Student: The target is a transcriptional antiterminator from Shewanellaceae, possibly a single domain of it: MMTPYQPISCSLYDQIELACIKGKTIKIELLDGSEITAVPKTTETHSDKNEYLVLTNAEQEVSIRLDLIAMLHFCL

The starting binder is a nanobody, numbered sequentially along its chain: QVQLVESGGALVQPGGSLRLSCAASGFTVSSNIMRWYRQAPGKEREWVAGMYPGGRMTSYEDSVKGRFTISRDDARNTVYLQMNSLKPEDTAVYYCNVYIGRDYWGQGTQVTVSS

Here is the predicted structure of the unmutated complex.
């Protein structure tokens, strides 16, 4: 079973919104220490009632549950 | 079907103002992240401004901050880009964008700033 959804900080949520607005490649650090580099596109609430960050990498879509995100790095 | 149609591009002198429009159909602008991009001749398309649903957040490329304002009219399902204090380096084709399972773009509208 997936872990229960937990609210993320307002600061991290604002950074996620900003990243989606800019739509530039970013590096996302996950709570398990892994990293994903992709272009954030939007947030969505899925059928499980959890909120996800939707990103693309080479036109492939990836969704990450927001509460699994540790940090965003805005690559300039 | 998702469609975006930009308009309002014109030839204008430096220091002038223009308002661009992006008429949307097939989705509601108020429920989606809306973005403006521009592409100058020989350059890559670059992000200019974006707006999150509900009017919570807007953001701008540094070179246009304080000069450009993104806004929307929910009744007309239209997004605007108010462009003030225009400079020759603002010369480009301006595109409206939304992501709904894939990126959608309008045809673009040409803005030319020349003395």
């Amino acid at each position: 079973m997936m872990t229960p959804y937990q609210p993320i900080s307002c600061s991290l949520y604002d950074q996620i919104e900003l990243a989606c607005i800019k739509g530039k490649t970013i590096k996302i650090e996950l709570l398990d220490g892994s990293e994903i580099t992709a272009v954030p596109k939007t947030t969505e609430t899925h059928s499980d009632k959890n909120e996800y960050l939707v990103l693309t990498n080479a036109e492939q879509e990836v969704s990450i549950r927001l509460d699994l995100i540790a940090m965003l790095h805005f690559c300039l | 079907q998702v469609q975006l149609v930009e308009s309002g591009g014109a030839l204008v002198q430096p220091g002038g103002s223009l308002r661009l429009s992006c008429a949307a159909s097939g989705f509601t602008v108020s429920s989606n992240i809306m973005r403006w991009y521009r592409q100058a001749p020989g350059k890559e398309r670059e992000w200019v401004a974006g707006m999150y649903p509900g009017g919570r957040m807007t953001s701008y490329e540094d070179s246009v901050k304080g000069r450009f304002t993104i806004s929307r009219d929910d009744a007309r399902n239209t997004v605007y880009l108010q462009m003030n204090s225009l400079k020759p380096e603002d010369t480009a084709v301006y595109y409206c964008n939304v992501y709904i399972g894939r990126d959608y773009w309008g045809q673009g509208t040409q803005v030319t700033v020349s003395s």

Tutor: All structures and binding outcomes here are computer predictions, not measurements.

Student: What do Ser31Lys and Ile33Ala in the binder's CDR1 do together with Pro53Ile in CDR2?

Tutor: They are predicted to improve binding, and this candidate becomes the reference, the design that further edits build on. Ile33 rested against target Cys20, Ile21 and Thr42, whereas Ala33 only grazes target Lys41. Ile53 newly brushes target Thr42 and Thr43, and position 31 still has no steady partner. Binder Arg35 and Tyr52 gain contacts, so the smaller alanine may let them settle closer, though no edit is isolated.

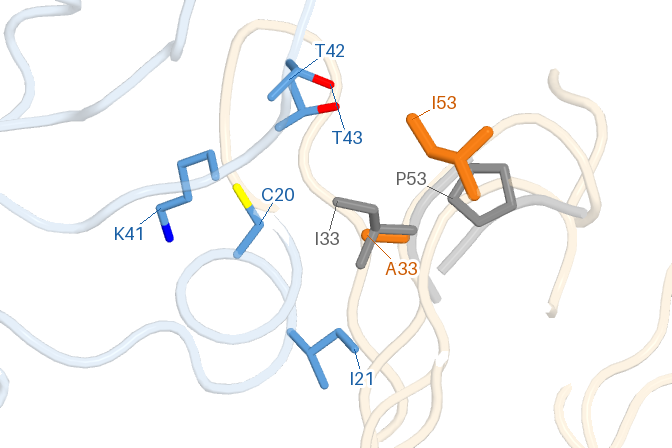
Ile33Ala and Pro53Ile near target Cys20, Ile21 and Lys41 to Thr43, with old side chains gray, new ones orange and target residues blue. These views use one predicted model apiece and draw its polar contacts as dashes; the description keeps to bonds found in a majority of the models.

Student: What about Arg35Met, Thr58Ile and, in CDR3, Tyr99Asn?

Tutor: The predicted effect is strongly negative, with no reliable binding pose. In the reference, Arg35 hydrogen-bonds to the target backbone at Cys20, Ile21 and Lys41, which methionine's side chain cannot do. Tyr99 lies against target Lys41, Thr56 and Glu61, while Thr58 merely skims target Ile21. I suspect positions 35 and 99.

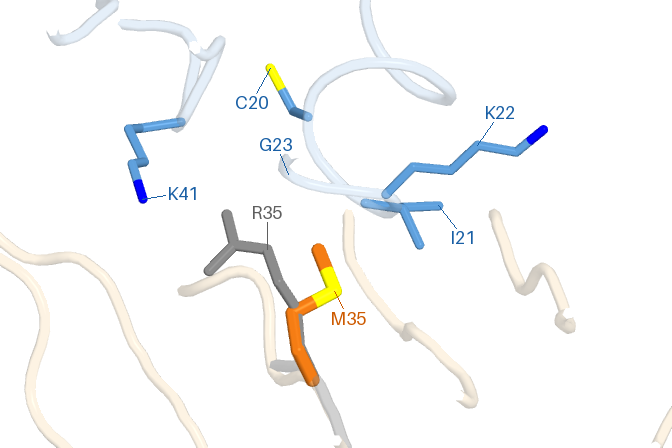
Arg35Met overlaid on the reference pose, near target Cys20, Ile21 and Lys41.

Student: And Gly101Arg in CDR3?

Tutor: It is predicted to improve binding and joins the reference. Glycine hardly reached target Glu61, while arginine lies against it and forms salt bridges with both it and target Glu44. A long, positive side chain appears to suit these acidic strand residues.

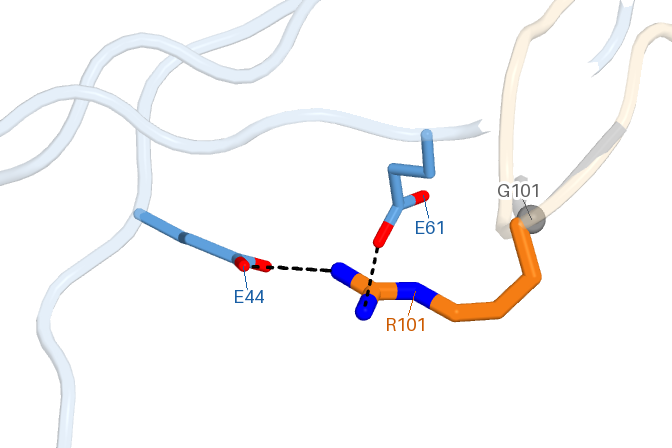
Gly101Arg with target Glu44 and Glu61.

Student: How does Ile53Val fare?

Tutor: Its predicted effect is negative, so Ile53 stays. Valine is one carbon smaller and loses the light touch on target Thr42 and Thr43, suggesting that even this marginal reach helps.

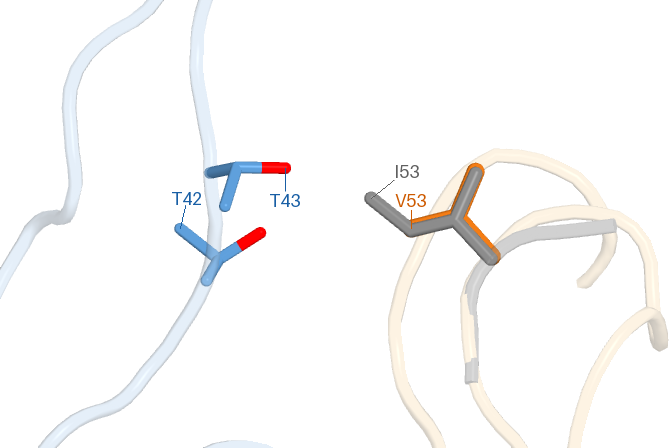
Ile53Val beside target Thr42 and Thr43.

Student: What of Gly54Arg, Arg56Ser and Ile100Ala?

Tutor: Together they are predicted to impair binding greatly. Arg56 gives up its salt bridges to the target's helical Asp14 and Glu17, but Arg54 takes them over where glycine had no partner. Position 100 has no steady target contact either way. The contacts do not explain so large a drop.

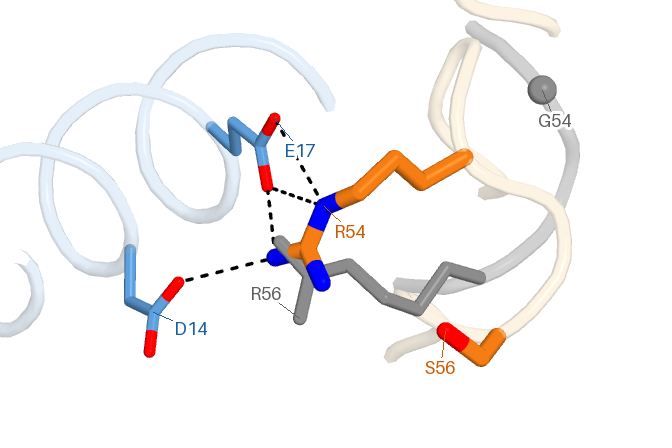
Arg56Ser and Gly54Arg with target Asp14 and Glu17.

Student: And Ser59Tyr in CDR2 with Tyr99His?

Tutor: A large negative effect is predicted. Where serine only skimmed the target, Tyr59 meets its Glu17, Leu18 and Ile21, but binder Met57 loses contact with target Asp14 and Ile21. His99 keeps the hydrogen bond to target Glu61 and still rests on Lys41, yet loses the packing against Thr56 and Glu61. Either the smaller ring or crowding in CDR2 could be responsible.

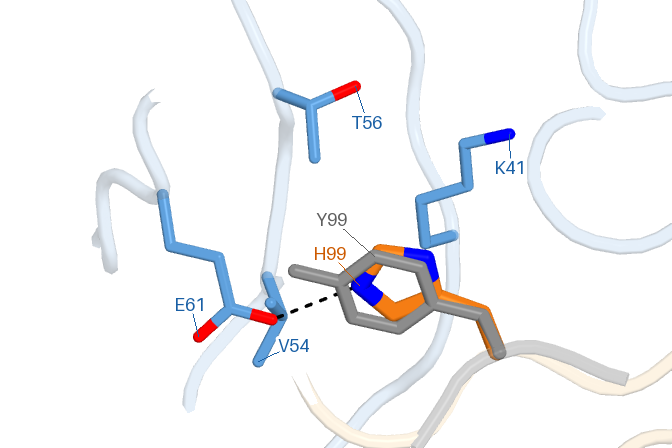
Tyr99His among target Lys41, Val54, Thr56 and Glu61.

Student: What happens with Thr58Glu and Arg101Pro?

Tutor: This candidate is predicted to impair binding severely. Position 58 still just grazes target Ile21, while proline loses the salt bridges to target Glu44 and Glu61. That loss is the likelier cause, though proline may also distort the loop.

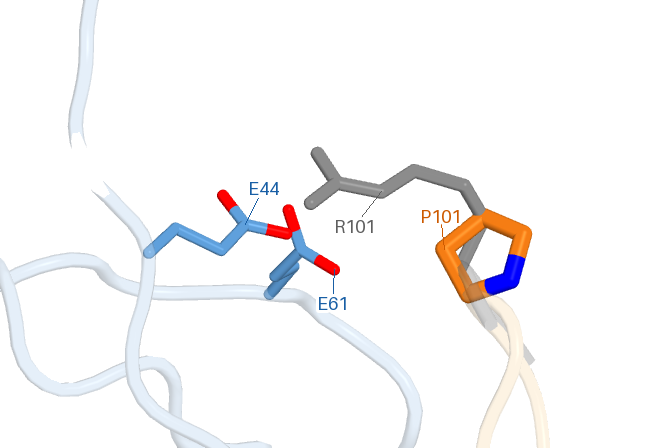
Arg101Pro with target Glu44 and Glu61.

Student: Suppose two residues trade places, as Tyr99Arg and Arg101Tyr?

Tutor: The predicted effect is strongly negative, and no dependable pose emerges. Placement seems to matter: the reference has its ring against target Lys41 and its positive charge by target Glu44 and Glu61. The swap could put like charges together at Lys41.

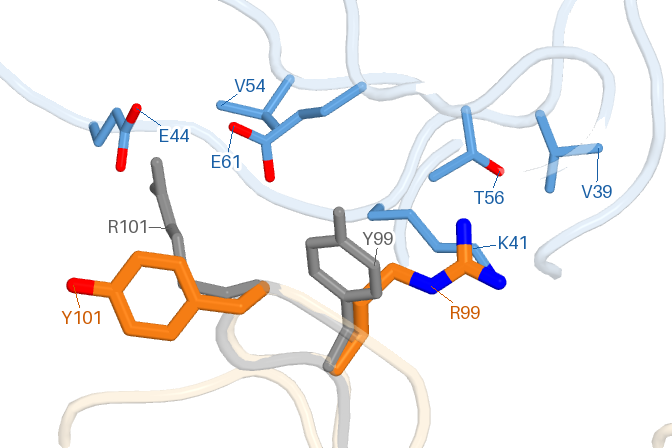
Tyr99Arg and Arg101Tyr overlaid on the reference pose, near target Lys41, Glu44, Thr56 and Glu61.

Student: What does Arg56Ser do alone?

Tutor: Predicted binding is about unchanged, and the reference keeps Arg56. Serine trades the salt bridges to target Asp14 and Glu17 for a faint touch on Glu17, so those bridges seem dispensable. The earlier triple edit's drop therefore probably involves Gly54Arg or Ile100Ala.

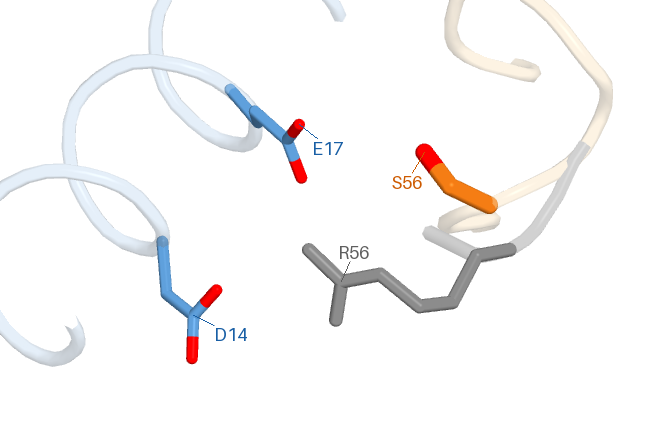
Arg56Ser beside target Asp14 and Glu17.

Student: And Gly50Arg in CDR2?

Tutor: It is predicted to impair binding greatly, leaving the nanobody's placement uncertain. Gly50 sits just within reach of target Ile21, and there is probably no room for a long side chain.

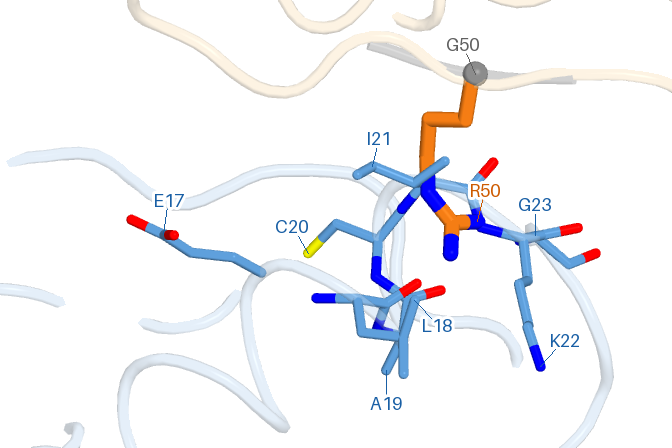
Gly50Arg overlaid on the reference pose, near target Glu17 to Gly23.

Student: How about Arg35Tyr with Arg101Tyr?

Tutor: The predicted effect is very negative, with no trustworthy pose to inspect. Tyrosine is unlikely to reproduce Arg35's hydrogen bonds to the target backbone, and it lacks the charge for Arg101's salt bridges. Either loss might suffice.

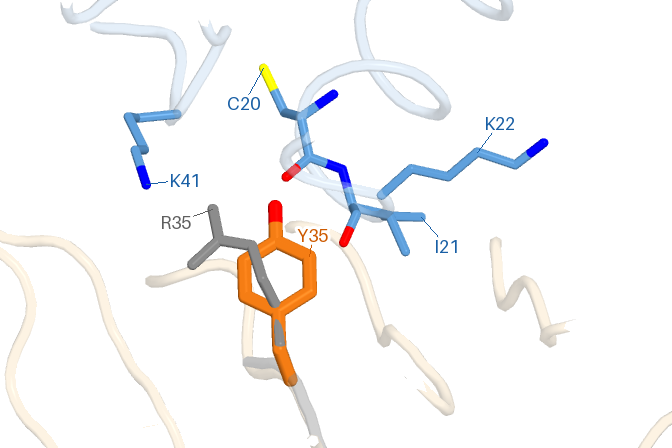
Arg35Tyr overlaid on the reference pose, near target Cys20, Ile21, Lys22 and Lys41.

Student: And Arg35Tyr with Ile53Glu?

Tutor: This pair is also predicted to impair binding severely, and its pose is unresolved. Glutamate adds a charge where Ile53 brushed target Thr42 and Thr43. Still, every candidate lacking Arg35 loses its pose, which suggests those backbone bonds matter, although Arg35 is never edited alone.

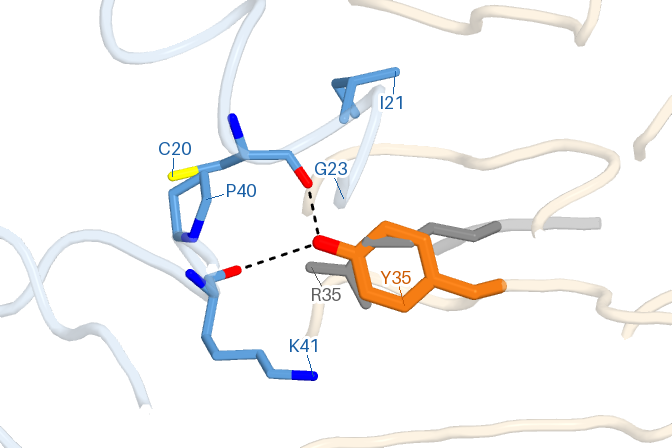
Arg35Tyr with target Cys20, Ile21, Pro40 and Lys41.

Student: What do Val29Ser in CDR1 and Thr58Gln do?

Tutor: Their predicted effect is positive, and both enter the reference. Their own contacts do not explain it: position 29 still has no steady partner, and 58 still grazes target Ile21. Elsewhere, binder Lys31 gains a hydrogen bond to target Tyr13 and a salt bridge to Glu51, and binder Ala33 settles against target Cys20. Binder Arg56 loses its bridge to target Glu17, and binder Met57 leaves target Ile21. The loops may have shifted subtly.

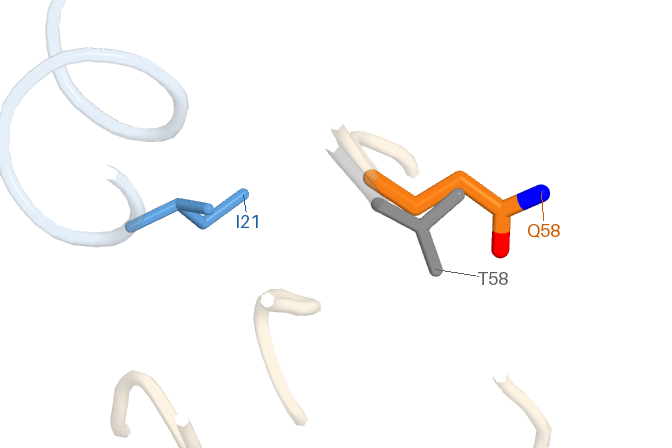
Thr58Gln beside target Ile21.

Student: What about Tyr52Lys, Arg56Tyr and Tyr99Asn?

Tutor: They are predicted to impair binding greatly, and no convincing pose remains. Tyr52 spanned the target's helical Glu17, Cys20 and Ile21 and its strand residue Thr43. Removing that ring along with Tyr99 plausibly strips away much of the packing, though the three edits cannot be separated.

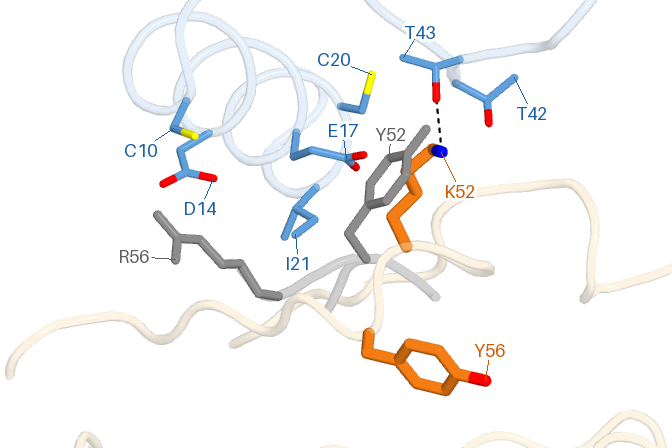
Tyr52Lys and Arg56Tyr near target Asp14, Glu17, Cys20, Ile21 and Thr43.

Student: And Arg56Lys with Asp103Asn in CDR3?

Tutor: The predicted effect is strongly negative. Lys56 loses hold of target Asp14 and Glu17, and Asn103 makes a hydrogen bond to target Lys41 where aspartate made a salt bridge. Binder Lys31 and Ala33 also lose their new contacts. Since Arg56Ser was tolerated in an earlier reference, I suspect the missing charge at 103.

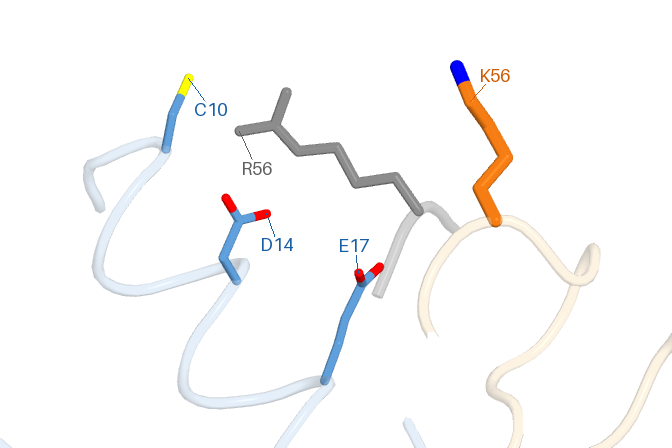
Arg56Lys with target Cys10, Asp14 and Glu17.

Student: How do Tyr52Phe and Ser59Asp fare?

Tutor: The predicted effect is roughly neutral, so the reference stands. Phe52 keeps the ring's packing but drops the hydrogen bonds to target Thr43. Asp59 turns a faint contact into packing against target Leu18 and a salt bridge with Lys22, while binder Lys31 and Ala33 again lose their new contacts. Either the ring matters more than its hydroxyl, or gains and losses cancel.

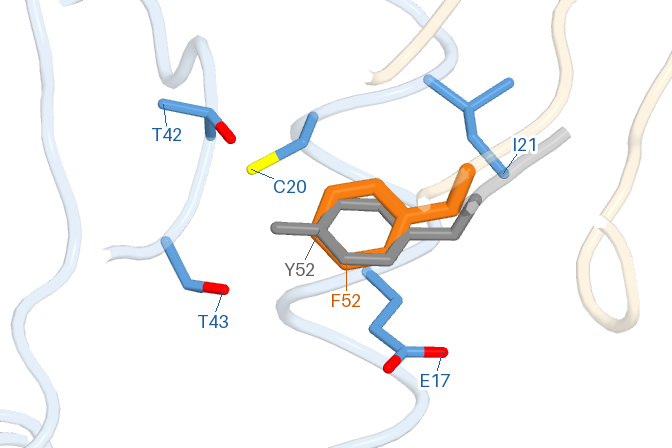
Tyr52Phe among target Glu17, Cys20, Ile21 and Thr43.

Student: What does Tyr99Ile do?

Tutor: It is predicted to impair binding severely, with no reliable pose. This isolates position 99, where hydrophobicity alone seems insufficient. Branched isoleucine offers neither a broad ring to lay across target Lys41 and Thr56 nor a hydroxyl for target Glu61.

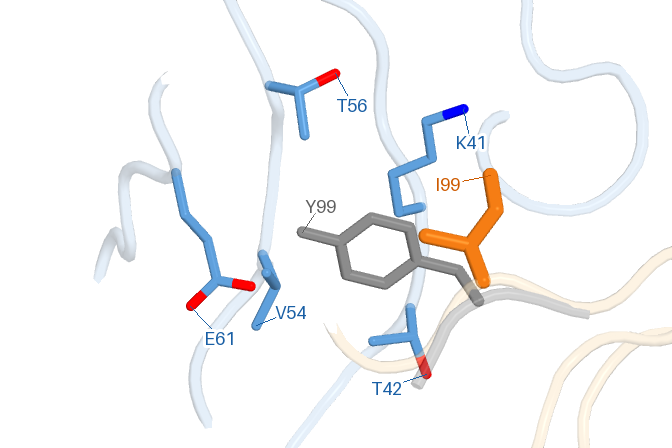
Tyr99Ile overlaid on the reference pose, near target Lys41, Thr56 and Glu61.

Student: And Met51Val in CDR2?

Tutor: The predicted effect is negative. Both residues only graze target Ile21, so the cause may be an indirect change in loop shape. Binder Lys31 and Ala33 lose their new contacts, but that also happened in the neutral Tyr52Phe candidate, so it is an incomplete explanation.

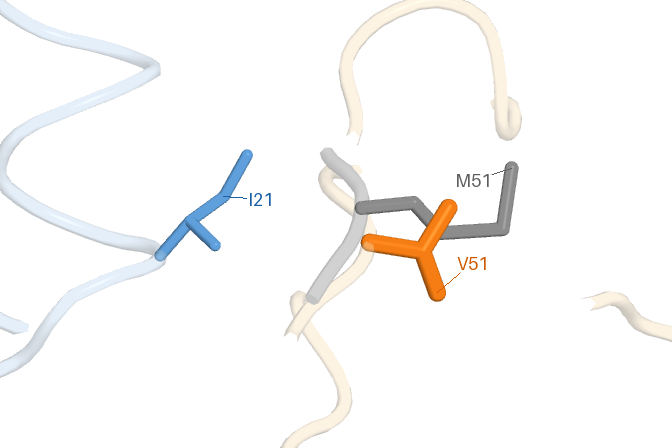
Met51Val beside target Ile21.

Student: What about Arg101Gly?

Tutor: Restoring glycine is predicted to impair binding greatly. The salt bridges to target Glu44 and Glu61 vanish, as do those same contacts of binder Lys31 and Ala33. Contacts regained at target Glu17 and Ile21 apparently cannot compensate.

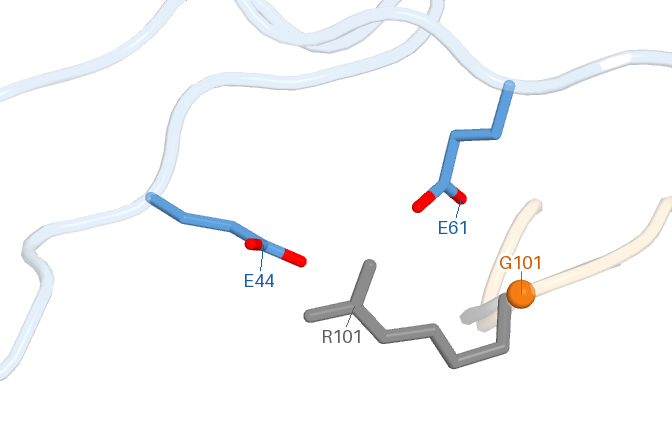
Arg101Gly with target Glu44 and Glu61.

Student: Which design comes out best overall?

Tutor: The reference carrying Val29Ser, Ser31Lys, Ile33Ala, Pro53Ile, Thr58Gln and Gly101Arg. It has a confidently modelled interface and is predicted to bind far better than the start: QVQLVESGGALVQPGGSLRLSCAASGFTSSKNAMRWYRQAPGKEREWVAGMYIGGRMQSYEDSVKGRFTISRDDARNTVYLQMNSLKPEDTAVYYCNVYIRRDYWGQGTQVTVSS

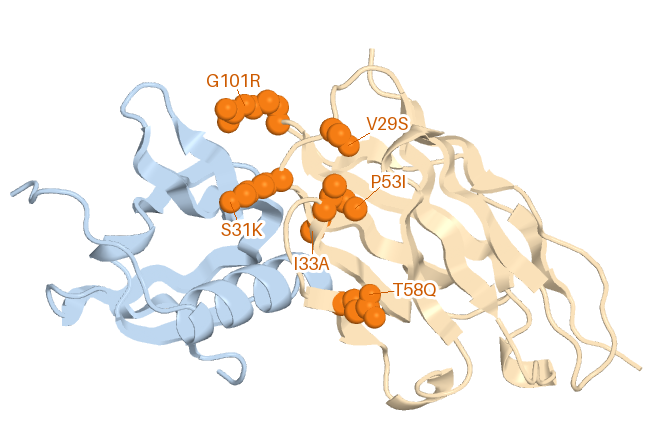
The final complex, with the target pale blue, the binder pale orange and side chains that differ from the start as orange spheres.

Student: So what does this target want from a binder?

Tutor: The predictions most clearly favor arginine at binder position 101, facing target Glu44 and Glu61, and tyrosine at 99, across target Lys41, Thr56 and Glu61. With less certainty, because the evidence comes from combined edits, they favor arginine at 35 for the target backbone, an aromatic ring at 52 between target Ile21 and Thr43, and aspartate at 103 for target Lys41. The best model also sets binder Ala33 and framework Trp47 against target Ile21, and binder Lys31 by target Tyr13 and Glu51, though none is tested alone.

In the binder's CDR2, the predictions favor keeping Gly50, Met51 and Ile53, while position 56 tolerates serine. They argue against a bulky residue at 50, replacing Arg35 or Tyr99, and removing the charge at 101 or probably 103.